# Fitting a minibinder to a strand edge and a charged loop

An exposed β-strand edge offers backbone hydrogen bonds, but only to a partner that lines up with it. When hydrophobic side chains and charges of both signs lie close by, the same partner must also cover oily surface without leaving polar groups buried and unpaired. This is the problem posed by a site on ribosomal protein S18-alanine N-acetyltransferase from Anaerolineae.

The target sequence, possibly one domain of the protein, is: MTQPIPFKIIPLTIEDLPAAAAIETAAYATHPPQRDYQRELNSDLAHYLALRVLFTTLYDSPSDSSLAKLVGVAGFWLLADEIHVVTIAVEPHWKGLGLGEWLFIALLEAGQAAGGQIATLEVRPSNRSALSLYRKYGFEETGRRKAYYPDNEDALILTTPPLADPAYQAFLAAQKIELRQKLSKIEIDQFL

The starting minibinder, 85 residues long, is: MKYNFKLTYNKKGYTVEGPVDPRQRVAYRFILELRKTANKEENKILDKIEKKYEKAVKEKDYDKQLKMYDEVLKDLRKLAKKRRQ

Predicted structure:
Amino acid sequence: MTQPIPFKIIPLTIEDLPAAAAIETAAYATHPPQRDYQRELNSDLAHYLALRVLFTTLYDSPSDSSLAKLVGVAGFWLLADEIHVVTIAVEPHWKGLGLGEWLFIALLEAGQAAGGQIATLEVRPSNRSALSLYRKYGFEETGRRKAYYPDNEDALILTTPPLADPAYQAFLAAQKIELRQKLSKIEIDQFL
Amino acid sequence: MKYNFKLTYNKKGYTVEGPVDPRQRVAYRFILELRKTANKEENKILDKIEKKYEKAVKEKDYDKQLKMYDEVLKDLRKLAKKRRQ
Repeated sequence: MTQPIPFKIIPLTIEDLPAAAAIETAAYATHPPQRDYQRELNSDLAHYLALRVLFTTLYDSPSDSSLAKLVGVAGFWLLADEIHVVTIAVEPHWKGLGLGEWLFIALLEAGQAAGGQIATLEVRPSNRSALSLYRKYGFEETGRRKAYYPDNEDALILTTPPLADPAYQAFLAAQKIELRQKLSKIEIDQFL
Repeated sequence: MKYNFKLTYNKKGYTVEGPVDPRQRVAYRFILELRKTANKEENKILDKIEKKYEKAVKEKDYDKQLKMYDEVLKDLRKLAKKRRQ
């Protein structure tokens, strides 16, 4: 039996857009994205996920949706066989709890289910925390975009091994077990 | 024909020069990959897709360009699925 956790990942909806934009602005404070979410949600290639926390402090009516709050957003473009990760953002007060990893695994699983065989992304070499996360998940440098960002920083292009590789799938499954245990212990009501 | 990017392959990967959208990069890569093992009929299909790609590269309206790349990528996915049958 899987242990329940007070977080749910579902497709991002139009009603989520103001909150999703605010989360990205806060998460990427130095370099906020200029994302047109309405255009993104109208694209057949773009897939966005909402990470919601399920507050259970109501004694008379606890449910999955009664106090659900958007605390993270992830998105990818399915470009032929390639899951191109475009964002992983967690609201700053919720960072450091493993939620970014939880959301990232869900993104990879959703992309694989949609037909993706590898995942790719572009990242600043100076973004050490993002690099640490991606390298943990088997991303390796496979390309570089010279002077890509407005300040002339290169973008690293990182790519996973084949997602269907049994060793990679075993790694993801082990990470999910570890994260689920960690997430089940979080006292979410203190974040109200 | 000039593209708005340059791919340079090396021992450990590739370098992209130019402000190219990831859709453009992946479409180009996927055309190259599919051609490596394409038969005559598949190459005729790829020729049509590549013409759409070249038209997209020349499109000056950014929003229209992105939709054209989306169509190219969808066509490439259809071809890739047929090859697995």

All structures and binding outcomes here come from computation, not measurement.

The binder's second strand pairs with the target's strand at Thr142 and Arg144. Its first helix lies against target Trp77, Leu79 and the acidic pair Asp81 and Glu82, while its third helix reaches target Arg39, Asp44 and Leu45. Each design makes one replacement in the parent sequence, meaning the best sequence so far, and is compared with it.

## Glycine 13 to leucine

Replacing glycine 13 with leucine brings a large predicted loss. The glycine, in a loop just before the pairing strand, only grazes target Thr142, and the leucine design cannot be placed reliably on the target. The loop may need glycine's small size or backbone freedom.

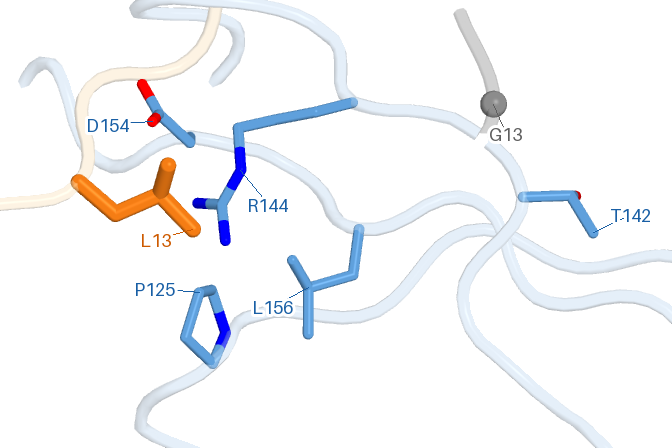
Glycine 13 (gray) to leucine (orange), overlaid on the parent pose, with target Pro125, Thr142, Arg144, Asp154 and Leu156 in blue. Only one of the repeated predictions is pictured each time, with dashes for its possible hydrogen bonds; some don't hold up in repeat predictions, and the text doesn't count them.

## Aspartate 63 to histidine

With aspartate 63 changed to histidine, predicted binding is essentially unchanged. This third-helix position trades a salt bridge to target Arg39 for a hydrogen bond and packing with the same residue, apparently an even exchange. The parent sequence keeps aspartate.

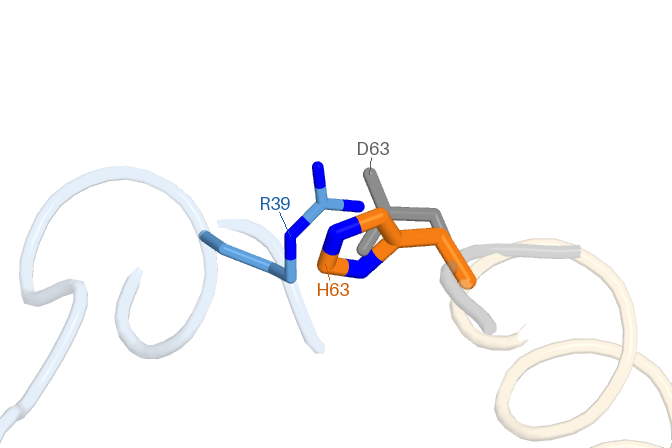
Aspartate 63 to histidine, beside target Arg39.

## Arginine 29 to methionine

Changing arginine 29 to methionine is predicted to be very damaging. From the first helix, the arginine forms salt bridges with target Asp81 and Glu82. Methionine is long but uncharged, and no dependable binding mode emerges, which suggests that the positive charge matters here.

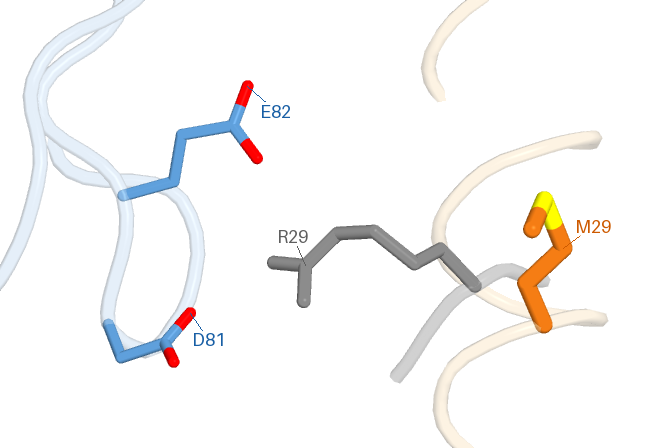
Arginine 29 to methionine, overlaid on the parent pose, with target Asp81 and Glu82.

## Valine 20 to aspartate

The design taking valine 20 to aspartate comes out behind in the prediction. This loop valine hydrogen-bonds to target Arg145 through its backbone. An acid near an arginine might look attractive, but the complex becomes uncertain, perhaps because aspartate favors a different loop shape.

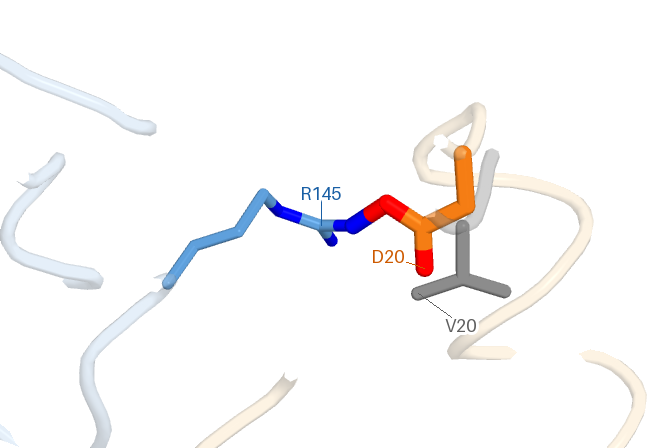
Valine 20 to aspartate, near target Arg145.

## Alanine 80 to isoleucine

Replacing the binder's alanine 80 with isoleucine gives a large predicted gain. Alanine makes no lasting target contact from this spot late in the third helix, whereas isoleucine rests against target Asp81, plausibly filling space at the rim of the interface.

Other contacts shift too. Binder Arg25 moves its salt bridge from target Glu82 to Glu122, and binder Phe30 moves from target Asp81 to Glu82. Binder Asp70 gains a hydrogen bond to target Ser43, while binder Arg29 loses its bridge to Asp81. The benefit may owe something to this wider resettling. Ile80 joins the parent sequence.

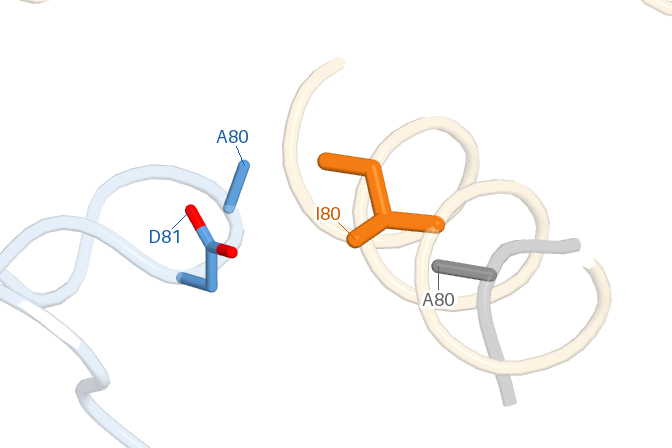
Binder alanine 80 to isoleucine, with the target's own Ala80 and Asp81.

## Valine 16 to glutamine

Predicted binding is sharply reduced when valine 16 becomes glutamine. The valine sits in the pairing strand, making backbone hydrogen bonds with target Arg144 and Lys146 and leaning on Arg145. Glutamine leaves the binder's position unresolved. Valine's β-branched shape favors strands and probably helps hold this backbone in register.

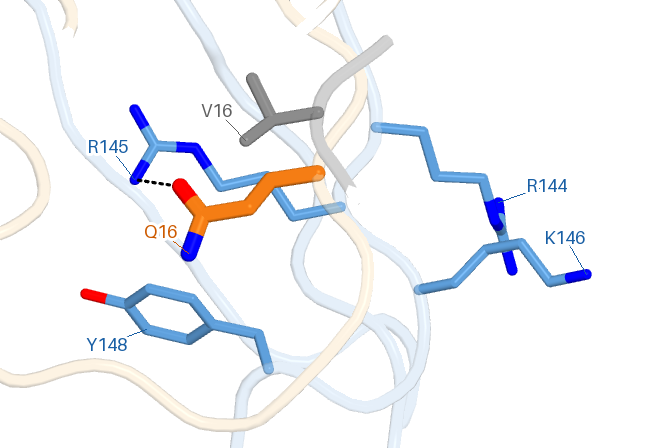
Valine 16 to glutamine, with target Arg144, Arg145, Lys146 and Tyr148.

## Valine 20 to isoleucine

With valine 20 changed to isoleucine, the design is expected to be a much weaker binder. The backbone hydrogen bond to target Arg145 survives. Elsewhere, binder Val26 gains contact with target Glu82, and binder Lys74 loses contact with target Leu45. These small shifts do not explain so large a loss.

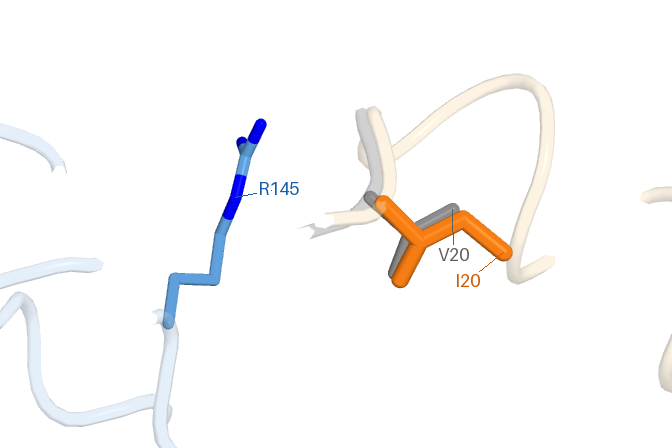
Valine 20 to isoleucine near target Arg145, with the parent binder overlaid on the new pose.

## Glycine 18 to tyrosine

Swapping glycine 18 to tyrosine puts the design far behind in the prediction. The glycine, in the loop after the pairing strand, offers a backbone hydrogen bond to target Arg145. With tyrosine, no trustworthy arrangement of the two proteins appears. A bulky ring may crowd or distort this turn.

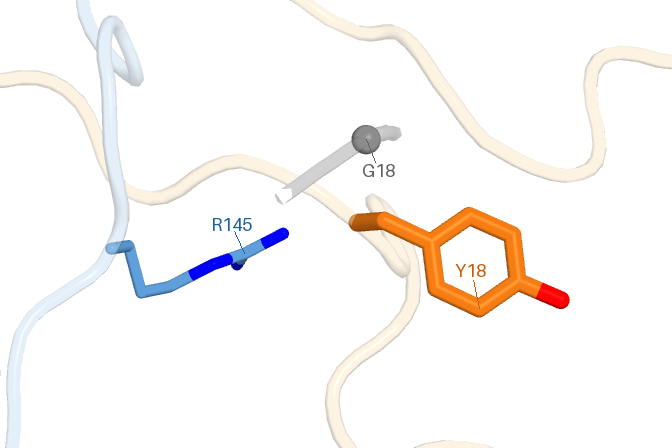
Glycine 18 to tyrosine, overlaid on the parent pose, beside target Arg145.

## Phenylalanine 30 to lysine

Predicted binding is improved by changing phenylalanine 30 to lysine. The first-helix phenylalanine lies against target Ala80 and Glu82. Lysine still touches Glu82 and adds salt bridges to both Asp81 and Glu82, so a flexible cation seems to suit this acidic patch better than a neutral ring. Although binder Arg77 loses its hydrogen bond to the backbone of target Ala114, Lys30 is carried forward.

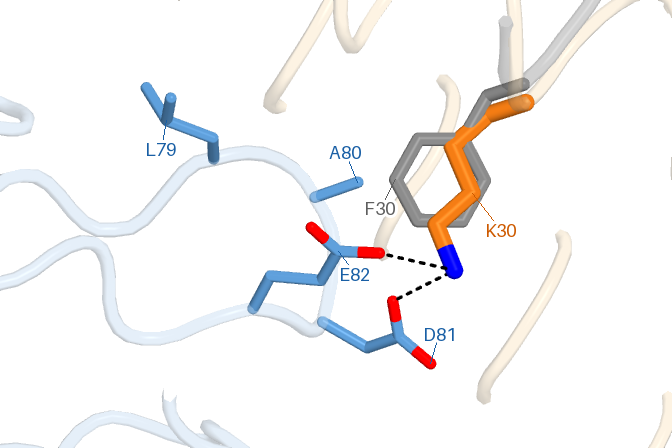
Phenylalanine 30 to lysine, with target Leu79, Ala80, Asp81 and Glu82.

## Arginine 25 to tyrosine

The replacement of arginine 25 with tyrosine is predicted to be advantageous. This first-helix arginine forms a salt bridge with target Glu122 but sits close to the like charge of target Arg145. Tyrosine hydrogen-bonds to Glu122 and lies against Arg145, probably relieving repulsion while keeping a polar partner for the acid. Binder Tyr14 and Val16 lose packing against target Gly143 and Arg145, respectively. Tyr25 enters the parent sequence.

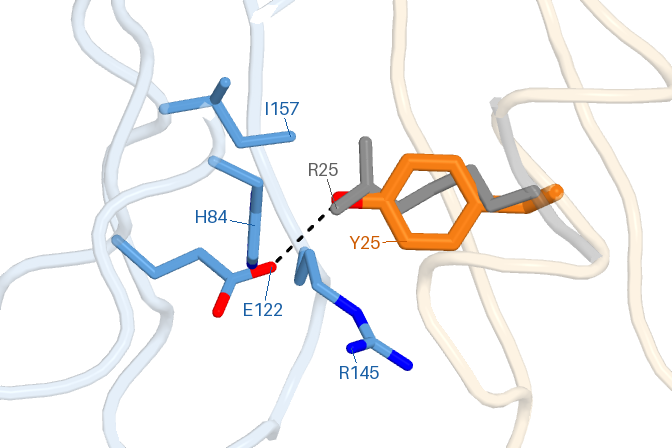
Arginine 25 to tyrosine, among target His84, Glu122, Arg145 and Ile157.

## Proline 22 to isoleucine

Changing proline 22 to isoleucine is predicted to be tolerated, with no clear gain. At the start of the first helix, proline touches target Trp77 and His84, while isoleucine touches Leu79 and His84. Binder Val16 and Lys30 pick up packing, but Gly18 loses its hydrogen bond to target Arg145. The changes appear to cancel, and proline stays.

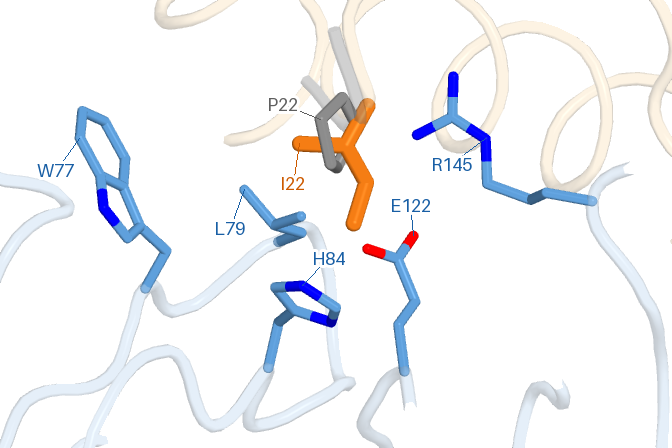
Proline 22 to isoleucine, with target Trp77, Leu79, His84, Glu122 and Arg145.

## Tyrosine 62 to leucine

Taking tyrosine 62 to leucine leaves predicted binding about the same. Either side chain reaches from the third helix to rest against target Arg39, so neither the ring nor its hydroxyl seems essential. Tyrosine is retained.

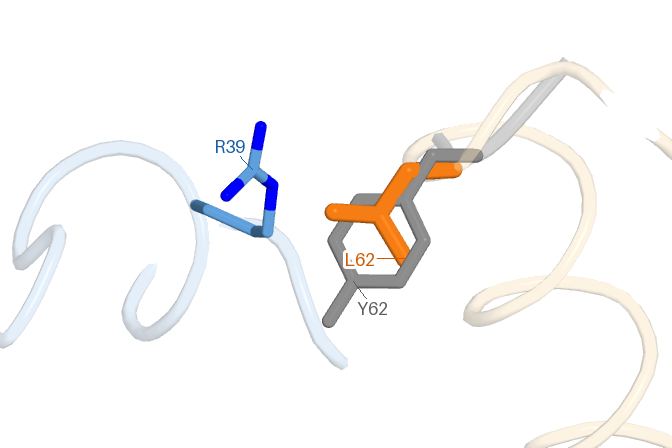
Tyrosine 62 to leucine, beside target Arg39.

## Tyrosine 14 to serine

A predicted loss follows when tyrosine 14 becomes serine. This strand position keeps its backbone hydrogen bonds with target Thr142 and Arg144, but gives up packing against Thr142 and Ile157. Binder Gly18 also loses its bond to target Arg145, though binder Val16 regains contact there. Strand pairing apparently benefits from a large side chain covering the neighboring surface.

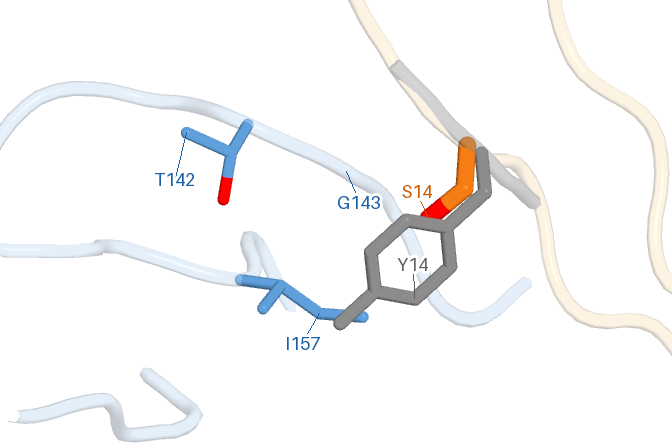
Tyrosine 14 to serine, with target Thr142, Gly143 and Ile157.

## Aspartate 63 to glutamate

The design changing aspartate 63 to glutamate comes out level in the prediction. The longer acid preserves the salt bridge with target Arg39 and adds packing there, but it also approaches the negative charge of target Asp36, which may offset any benefit. Aspartate remains.

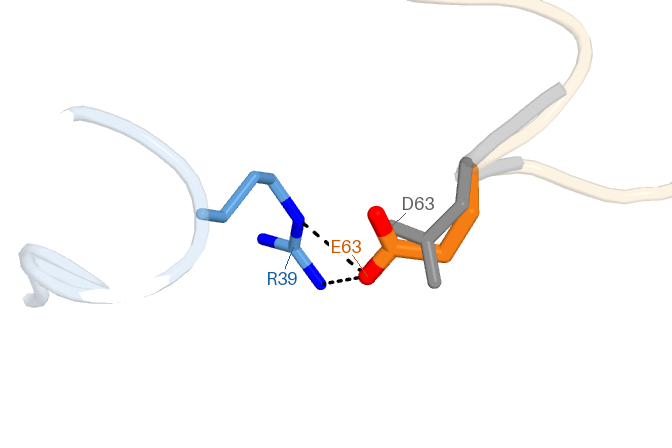
Aspartate 63 to glutamate, next to target Arg39.

## Leucine 73 to methionine

Replacing leucine 73 with methionine makes little difference to predicted binding. Both cover target Leu45 and Leu79 from the third helix, and methionine also reaches target Ala80. Further contacts appear, including a salt bridge from binder Arg23 to target Glu40, without a clear advantage. Leucine may already cover this patch well enough, and it is kept.

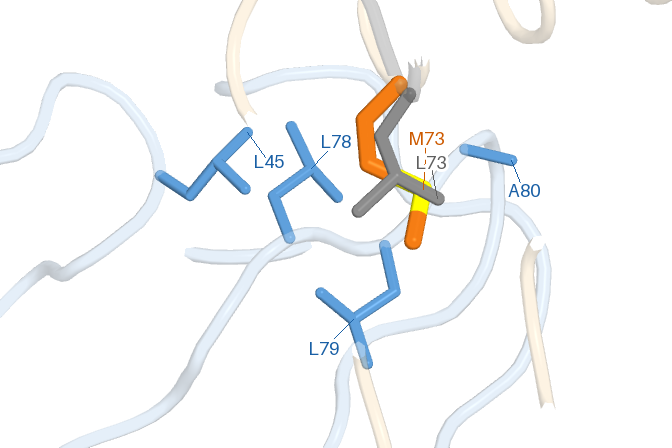
Leucine 73 to methionine, with target Leu45, Leu78, Leu79 and Ala80.

## What this target wants from a binder

The best design combines alanine 80 to isoleucine, phenylalanine 30 to lysine and arginine 25 to tyrosine. It is expected to be a much stronger binder than the start, and its interface is modelled with confidence.

Its sequence is: MKYNFKLTYNKKGYTVEGPVDPRQYVAYRKILELRKTANKEENKILDKIEKKYEKAVKEKDYDKQLKMYDEVLKDLRKLIKKRRQ

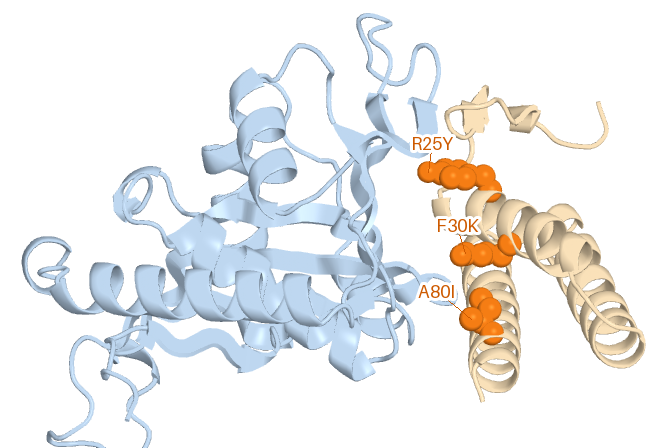
The final complex, with the target in pale blue, the binder in pale orange, and binder Tyr25, Lys30 and Ile80 as orange spheres.

The predictions favor a binder strand paired with the target from Thr142 to Lys146, with a large packing side chain at binder position 14 and valine at 16. The flanking loops do best with Gly13, Gly18 and Val20. Bulk at either glycine is disfavored, as are both aspartate and the closely related isoleucine at 20.

On the first helix, the predictions favor positive charges at 29 and 30, facing target Asp81 and Glu82, and a neutral, hydrogen-bonding ring at 25, beside target Glu122 and Arg145. On the third helix, they favor isoleucine over alanine at 80, and accept either leucine or methionine at 73 over target Leu45 and Leu79. Binder positions 22, 62 and 63 also tolerate the alternatives tried. The main things to avoid, by these predictions, are disturbing the strand and its loops, removing positive charge opposite the acidic pair, and placing a cation next to target Arg145.